A leucine on one helix of the bacterial NADP-dependent oxidoreductase yncB sits at the heart of this site, offering a greasy side chain between neighboring lysines. The binder facing it is a 117-residue nanobody. Every structure and binding effect here is computed rather than measured, and may be mistaken.

The target sequence is: MPGFTAYMGLLDIGQPKEGETLVVAAATGPVGATVGQIGKLKGCRVVGVAGGAEKCRHAIEVLGFDVCLDHHADDFAEQLVKACPKGIDIYYENVGGKVFDAVLPLLNTSARIPVCGLVSSYNATELPPGPDRLPLLMATVLKKRIRLQGFIIAQDYGHRIHEFRRRWGNG

The starting nanobody is: EVQLVESGGGLVQPGGSLTLSCAASGFTVSKNIMAWYRQAPGKKRELVAFIVPDGFTDYMDSVKGRFTISRDNAKNSVYLQMNSLRAEDTAVYYCAAEYRRKYLISWGQGTLVTVSS

Folding the sequences together gives this model.
Amino acid sequence: MPGFTAYMGLLDIGQPKEGETLVVAAATGPVGATVGQIGKLKGCRVVGVAGGAEKCRHAIEVLGFDVCLDHHADDFAEQLVKACPKGIDIYYENVGGKVFDAVLPLLNTSARIPVCGLVSSYNATELPPGPDRLPLLMATVLKKRIRLQGFIIAQDYGHRIHEFRRRWGNG
Amino acid sequence: EVQLVESGGGLVQPGGSLTLSCAASGFTVSKNIMAWYRQAPGKKRELVAFIVPDGFTDYMDSVKGRFTISRDNAKNSVYLQMNSLRAEDTAVYYCAAEYRRKYLISWGQGTLVTVSS
Repeated sequence: MPGFTAYMGLLDIGQPKEGETLVVAAATGPVGATVGQIGKLKGCRVVGVAGGAEKCRHAIEVLGFDVCLDHHADDFAEQLVKACPKGIDIYYENVGGKVFDAVLPLLNTSARIPVCGLVSSYNATELPPGPDRLPLLMATVLKKRIRLQGFIIAQDYGHRIHEFRRRWGNG
Repeated sequence: EVQLVESGGGLVQPGGSLTLSCAASGFTVSKNIMAWYRQAPGKKRELVAFIVPDGFTDYMDSVKGRFTISRDNAKNSVYLQMNSLRAEDTAVYYCAAEYRRKYLISWGQGTLVTVSS
């Protein structure tokens, strides 16, 4: 997977700044792990979300995240509030779903939500099933002036993939 | 043990160029996030550039287009090519690594870059 262009989405859209809070879905996946590590380099507080205690321990002890929460926990939303005492400035959306419901009320004014699209998601022709969250999302975007932006690696950054491969290949 | 040794600093005129080197031992440069930081006297340390294992690079805004981070896997080394140097680039430059066990900045002694007429 060309994960390096996913980092462009974090940097171009997320624009992480020192002192900000970054929440990373799928924290122990290949993309999420590196996104969180870049957030730490930028001076962010990094809160991960993963499935299960073992993955959460890995994110903290190996990857250096400040906190990692298990989305299976019954009190996950409560834990997220406590983990983000200054709210959320950047939410890196990589998986979708119920984690977003807990994130939405915690978003700070001018928060950024990069939505990473894979090639398989690019070709989808149907809406995923689930509750309609659109009215609340749009109200939140208006109220908080949220920057919500999707990107698709092949379409948005594909012109740079040869540049990165050339530098890799010469190494 | 992890060691990082910076070199290549010096005195240079505005508009000049320098190449900084960071020789690493105790870990593999290509498997870790490598970074350059700088600190001018009385100022906070700031991230200048980084390179991730898959080769993605990024830079602070004020050096984009002038500085290039690179690595040489055979020498287990990281470089910072600095072109079009300005007085505000004057600082001690530090090589840093974020490697496997947790976020852990390992620092060398730094190398001084002075940009002055």

Numbering runs sequentially along each chain, not by an antibody scheme. At the start, the binder's I33, L47 and F50 surround that leucine, target L41. CDR2 covers target Y7 and L11, while CDR3 reaches Q37 and V62. Each round mutates the reference, meaning the best design so far.

Does predicted binding rise after T57L? No, it stays flat. This CDR2 threonine has no lasting contact with the target, and leucine only grazes target R167, probably burying too little surface to matter. The starting design remains the reference.

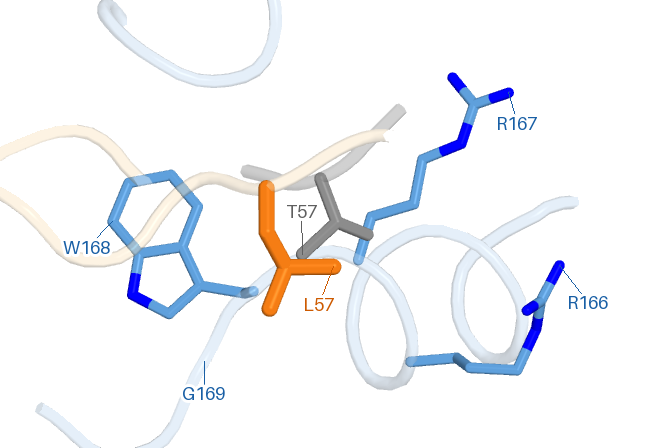
T57L near target R166, R167, W168 and G169, with the old side chain gray, the new one orange and target residues blue. Only one of the repeated predictions is pictured each time, with dashes for its possible hydrogen bonds; only those that persist from model to model count as bonds in the text.

Does G55I+Y103K compromise binding relative to the reference? Yes, the prediction is far worse. G55 in CDR2 has no regular partner, and Y103 in CDR3 just brushes target G64, yet the variant cannot be placed reliably. Isoleucine may strain a turn that suits glycine, or lysine may be repelled by target K40. The effects cannot be separated, and both mutations are dropped.

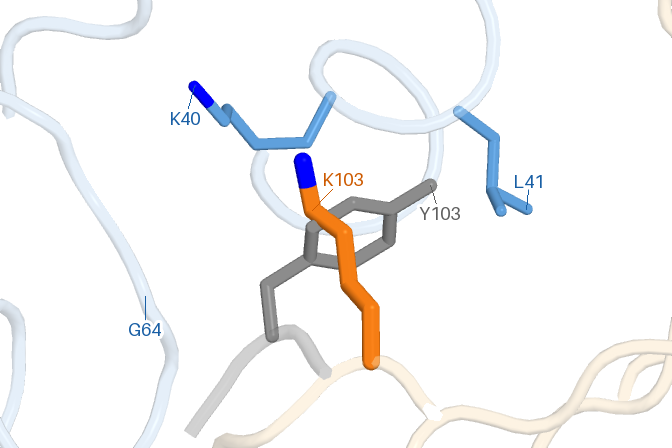
Y103K, with the variant laid onto the earlier design's pose, beside target K40, L41 and G64.

Would E98I disrupt binding to the target? No, it enhances predicted binding. The CDR3 glutamate rests against target Q37, and isoleucine keeps that contact while also reaching L41. The likely benefit is that a nonpolar side chain now meets the leucine, replacing a charge that prefers water. E98I joins the reference.

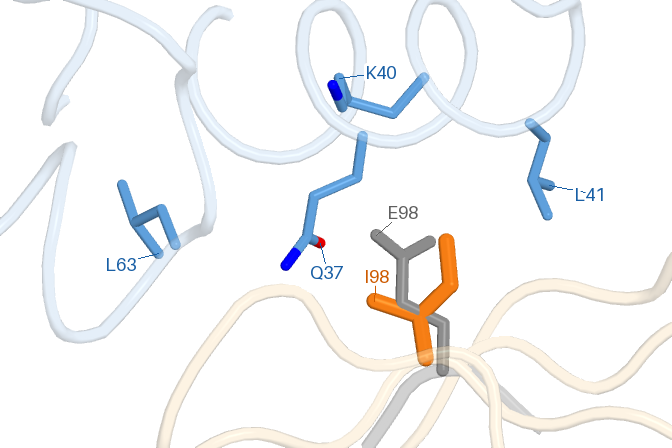
E98I with target Q37, K40, L41 and L63.

Does I33L+I51F raise binding? It doesn't; it lowers predicted binding sharply. I33 in CDR1 lies against target Q37 and L41, while I51 in CDR2 has no stable target contact. With both changed, no convincing bound arrangement emerges. Leucine's different branching could spoil the fit, or phenylalanine could crowd the nanobody's own fold. Neither is kept.

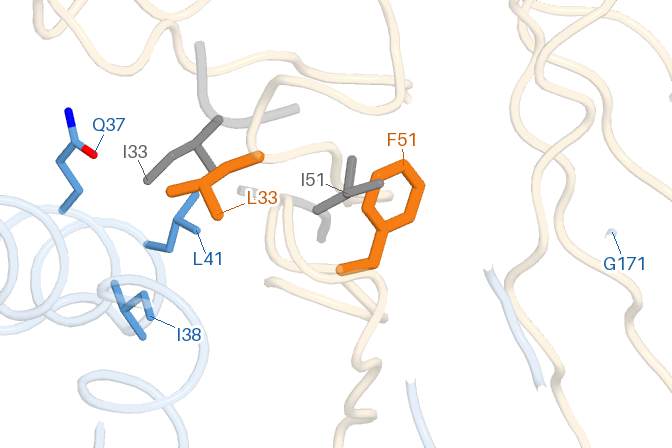
I33L+I51F with target Q37, I38, L41 and G171.

With E98I in place, does T57L improve, impair or maintain binding? It likely maintains it, according to the prediction. The nanobody shifts on the target, but neither threonine nor leucine makes a persistent contact from this position. The reference is unchanged.

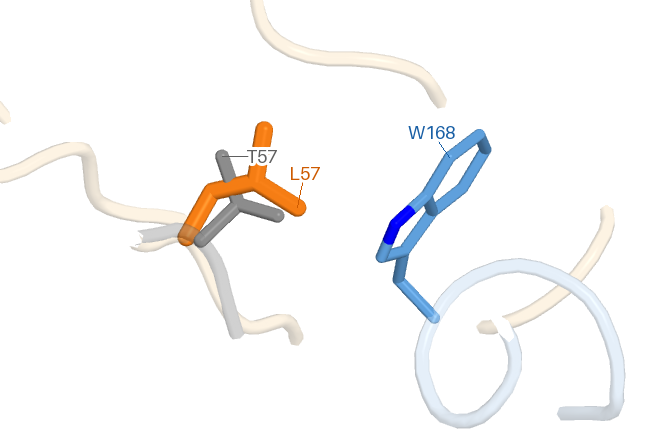
T57L near target W168.

Does binding rise after R101Y? No, it is predicted to fall steeply. The CDR3 arginine only skims target E61 and V62, yet with tyrosine the complex becomes uncertain. Such light contacts do not explain so large a loss, although a rigid ring may be hard to fit here. R101 stays.

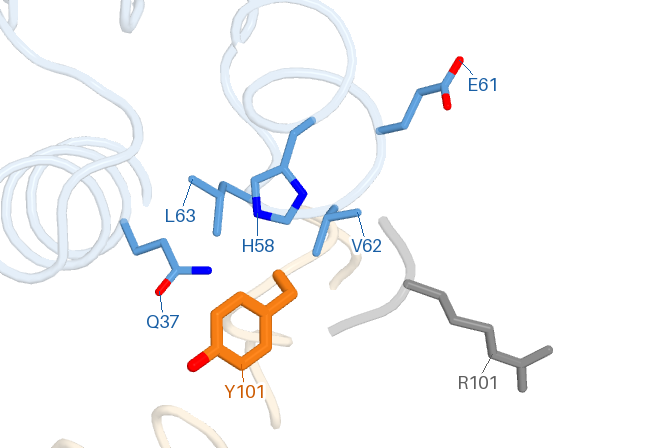
R101Y, with the variant laid onto the earlier design's pose, near target Q37, H58, E61, V62 and L63.

Does D58V compromise binding? Yes, modelled binding is weaker. The CDR2 aspartate leans on target L11 and forms a salt bridge with target K42, whereas the valine variant has no dependable placement. Valine could in principle suit L11, but it cannot pair with a positive charge, which plausibly accounts for the loss. The reference keeps D58.

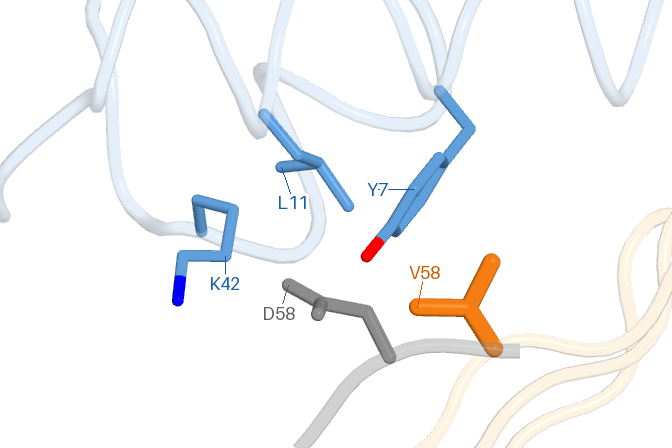
D58V with target Y7, L11 and K42.

Would T57R+Y103G disrupt binding? No, binding is expected to strengthen. Position 57 goes from no regular contact to a glancing touch on target R167. Meanwhile, Y103 gives up its packing against target K40 and G64, leaving a glycine that just brushes E61 and G64. These contacts offer no clear reason for the gain. Removing the ring may let CDR3 settle more comfortably, but this round cannot credit either mutation alone. Both enter the reference.

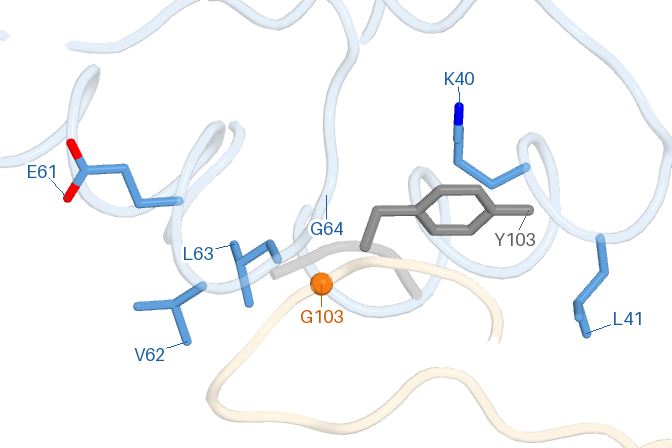
Y103G with target K40, L41 and the stretch from E61 to G64.

Does L104G raise binding? It does, and the predicted gain is large. The CDR3 leucine has no steady partner, and glycine only grazes target K40 and G64. The more telling changes are elsewhere: binder I33 now reaches target I38, binder I105 settles against target L41, and the backbone of binder R100 hydrogen bonds to that of target V62.

Glycine has no side chain to accommodate and allows backbone angles that other residues resist. A second one beside G103 probably lets the loop bend so that its neighbors fit more closely. L104G is carried forward.

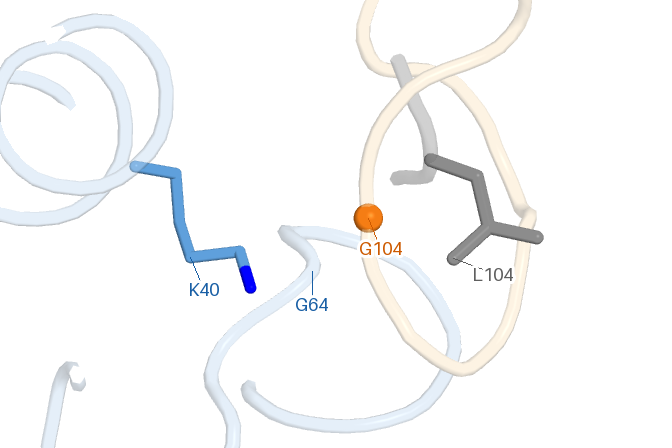
L104G beside target K40 and G64.

Does R100L improve, impair or maintain binding? It likely impairs it, by a wide computed margin. R100 both hydrogen bonds to and rests on target V62, while leucine holds no lasting contact. Binder I33 also loses target I38, and target L41 loses its packing with binder A35 and its backbone hydrogen bond from binder Y37. A regained salt bridge between binder D58 and target K42 does not compensate. Since leucine has the same backbone groups as arginine, the side chain presumably helps set the loop's position. R100 stays.

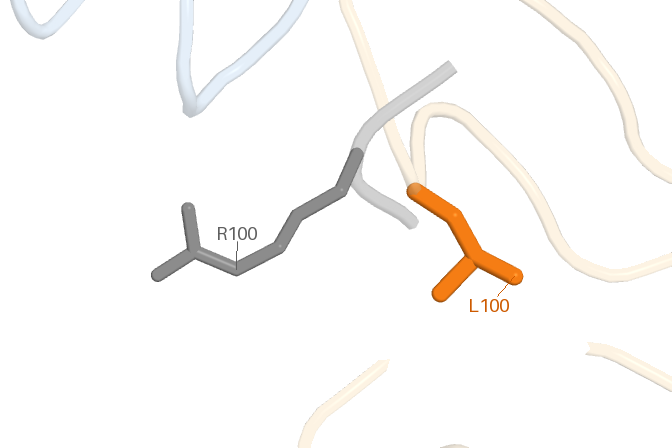
R100L, with the old binder laid onto the new pose and no target residue close enough to draw.

Does binding rise after I105E? No, predicted binding falls a long way. Isoleucine in CDR3 covers part of target L41, and glutamate finds no stable partner. Binder I33 and A35 also come away from target I38 and L41, respectively, and binder R100 loses its backbone bond to target V62. This looks like E98I in reverse: a carboxylate is costly to bury against a leucine. The mutation is dropped.

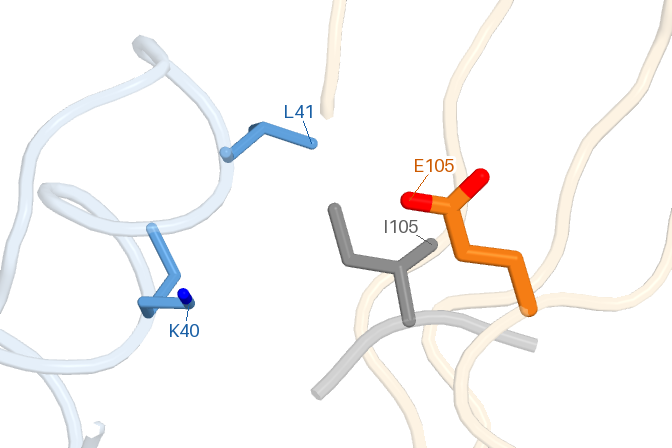
I105E beside target K40 and L41.

Does R57D compromise binding relative to the reference? No, the predictions roughly match. In the current reference, R57 hydrogen bonds to the backbone of target R166 and pairs backbone to backbone with R167. Aspartate only skims target R167 and W168. Losing those bonds and reversing the charge costs little, which suggests that arginine is not essential here. With no gain from the swap, R57 stays.

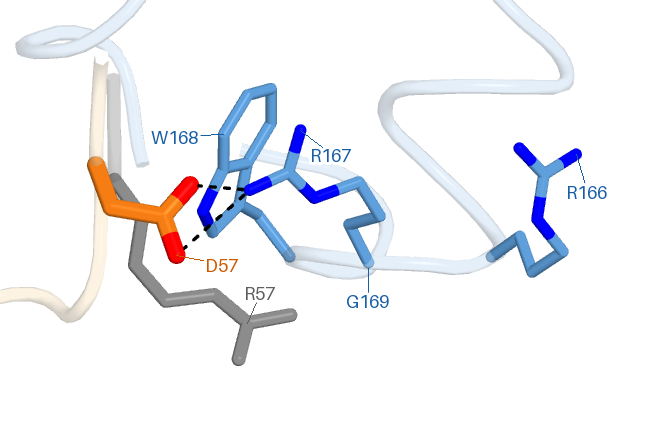
R57D near target R166, R167, W168 and G169.

Would I33H+F56E disrupt binding? Yes, modelled binding is severely disrupted. I33 nestles among target Q37, I38 and L41, and F56 in CDR2 fits against target Y7, L11, R167 and W168. The variant has no trustworthy bound position. Each mutation puts a polar group into a largely nonpolar contact, so either or both could be responsible. Neither is kept.

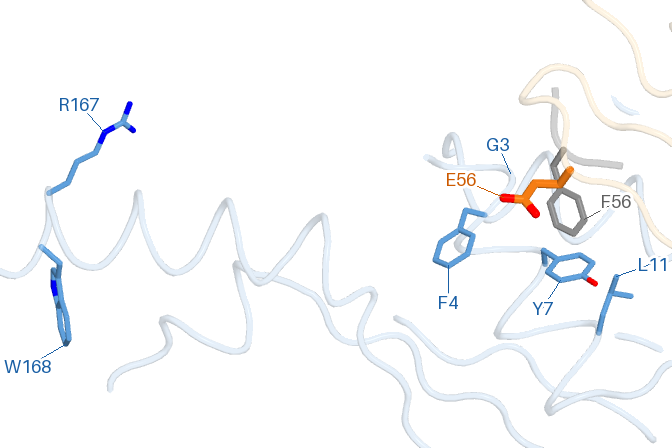
F56E with target G3, F4, Y7, L11, R167 and W168.

Does D54E raise binding? It doesn't; predicted binding is flat. The CDR2 aspartate hydrogen bonds to target Y7 and lies against both Y7 and W168. The longer glutamate loses W168 but preserves the interactions with Y7, so either acid seems able to serve the tyrosine. The reference retains D54.

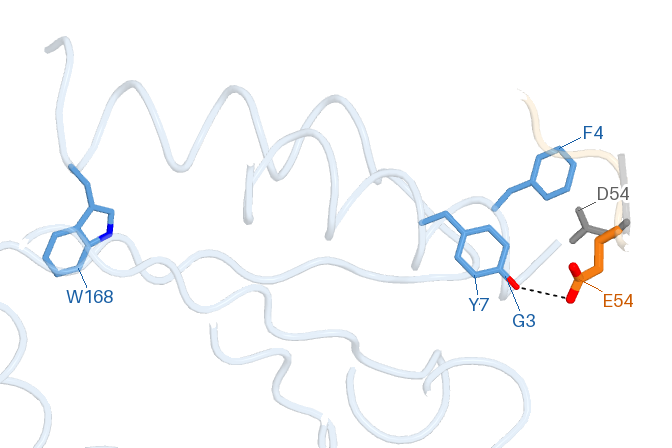
D54E with target G3, F4, Y7 and W168.

Does R101I improve, impair or maintain binding? The prediction is that it maintains it. Arginine only brushes target I60, E61 and G64. With isoleucine, the backbone hydrogen bonds to that of target E61, and binder I105 picks up target K40, without a clear net benefit. The earlier loss with tyrosine may therefore reflect its shape, or the different loop it sat in, more than the missing charge. R101 stays.

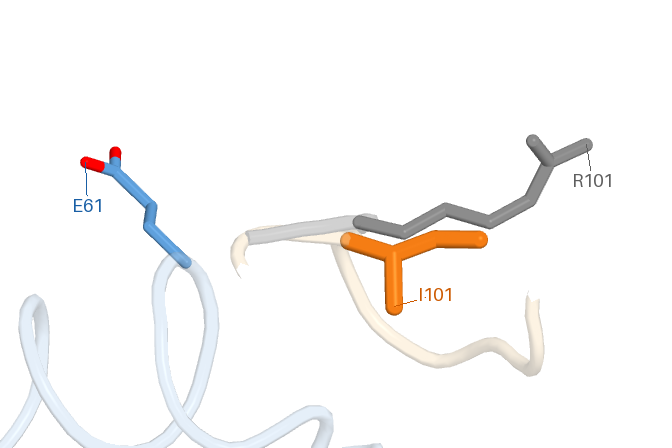
R101I beside target E61.

The best design overall is T57R+E98I+Y103G+L104G, predicted to bind far better than the start and with a confidently modelled interface.

Its sequence is: EVQLVESGGGLVQPGGSLTLSCAASGFTVSKNIMAWYRQAPGKKRELVAFIVPDGFRDYMDSVKGRFTISRDNAKNSVYLQMNSLRAEDTAVYYCAAIYRRKGGISWGQGTLVTVSS

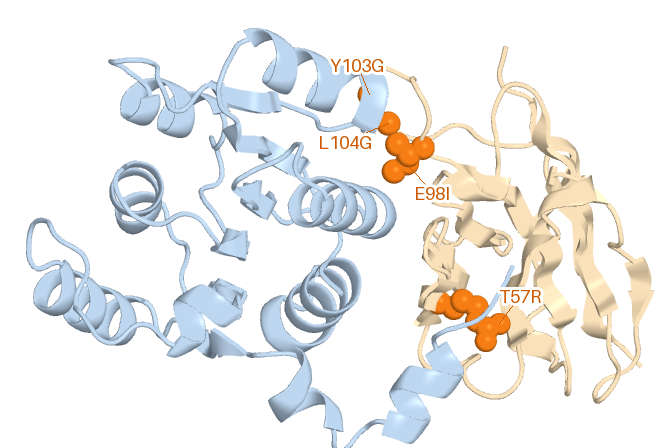
The whole final complex, with the target pale blue, the binder pale orange and side chains that differ from the start shown as orange spheres.

Above all, the predictions favor a nonpolar collar around target L41 and nearby I38. Binder I33, A35, L47, F50, I98 and I105 supply it, and framework Y37 adds a hydrogen bond to the leucine's backbone. At binder positions 98 and 105, isoleucine is preferred to glutamate.

At the patch around target Y7, L11 and W168, the favored design presents nonpolar V52 and aromatic F56, with either acid at binder position 54. Aspartate is preferred to valine at 58, where it can pair with target K42 or, in the final design, R167. Binder position 57 tolerates quite different side chains.

In CDR3, the predictions favor glycine at 104, alongside G103, and arginine at 100, whose backbone meets target V62. They argue against an acid facing target L41, leucine at binder position 100 and, at least in the earlier loop, tyrosine at 101. Binder I33, I51, G55 and F56 are safest left alone, though the evidence for each comes only from paired mutations.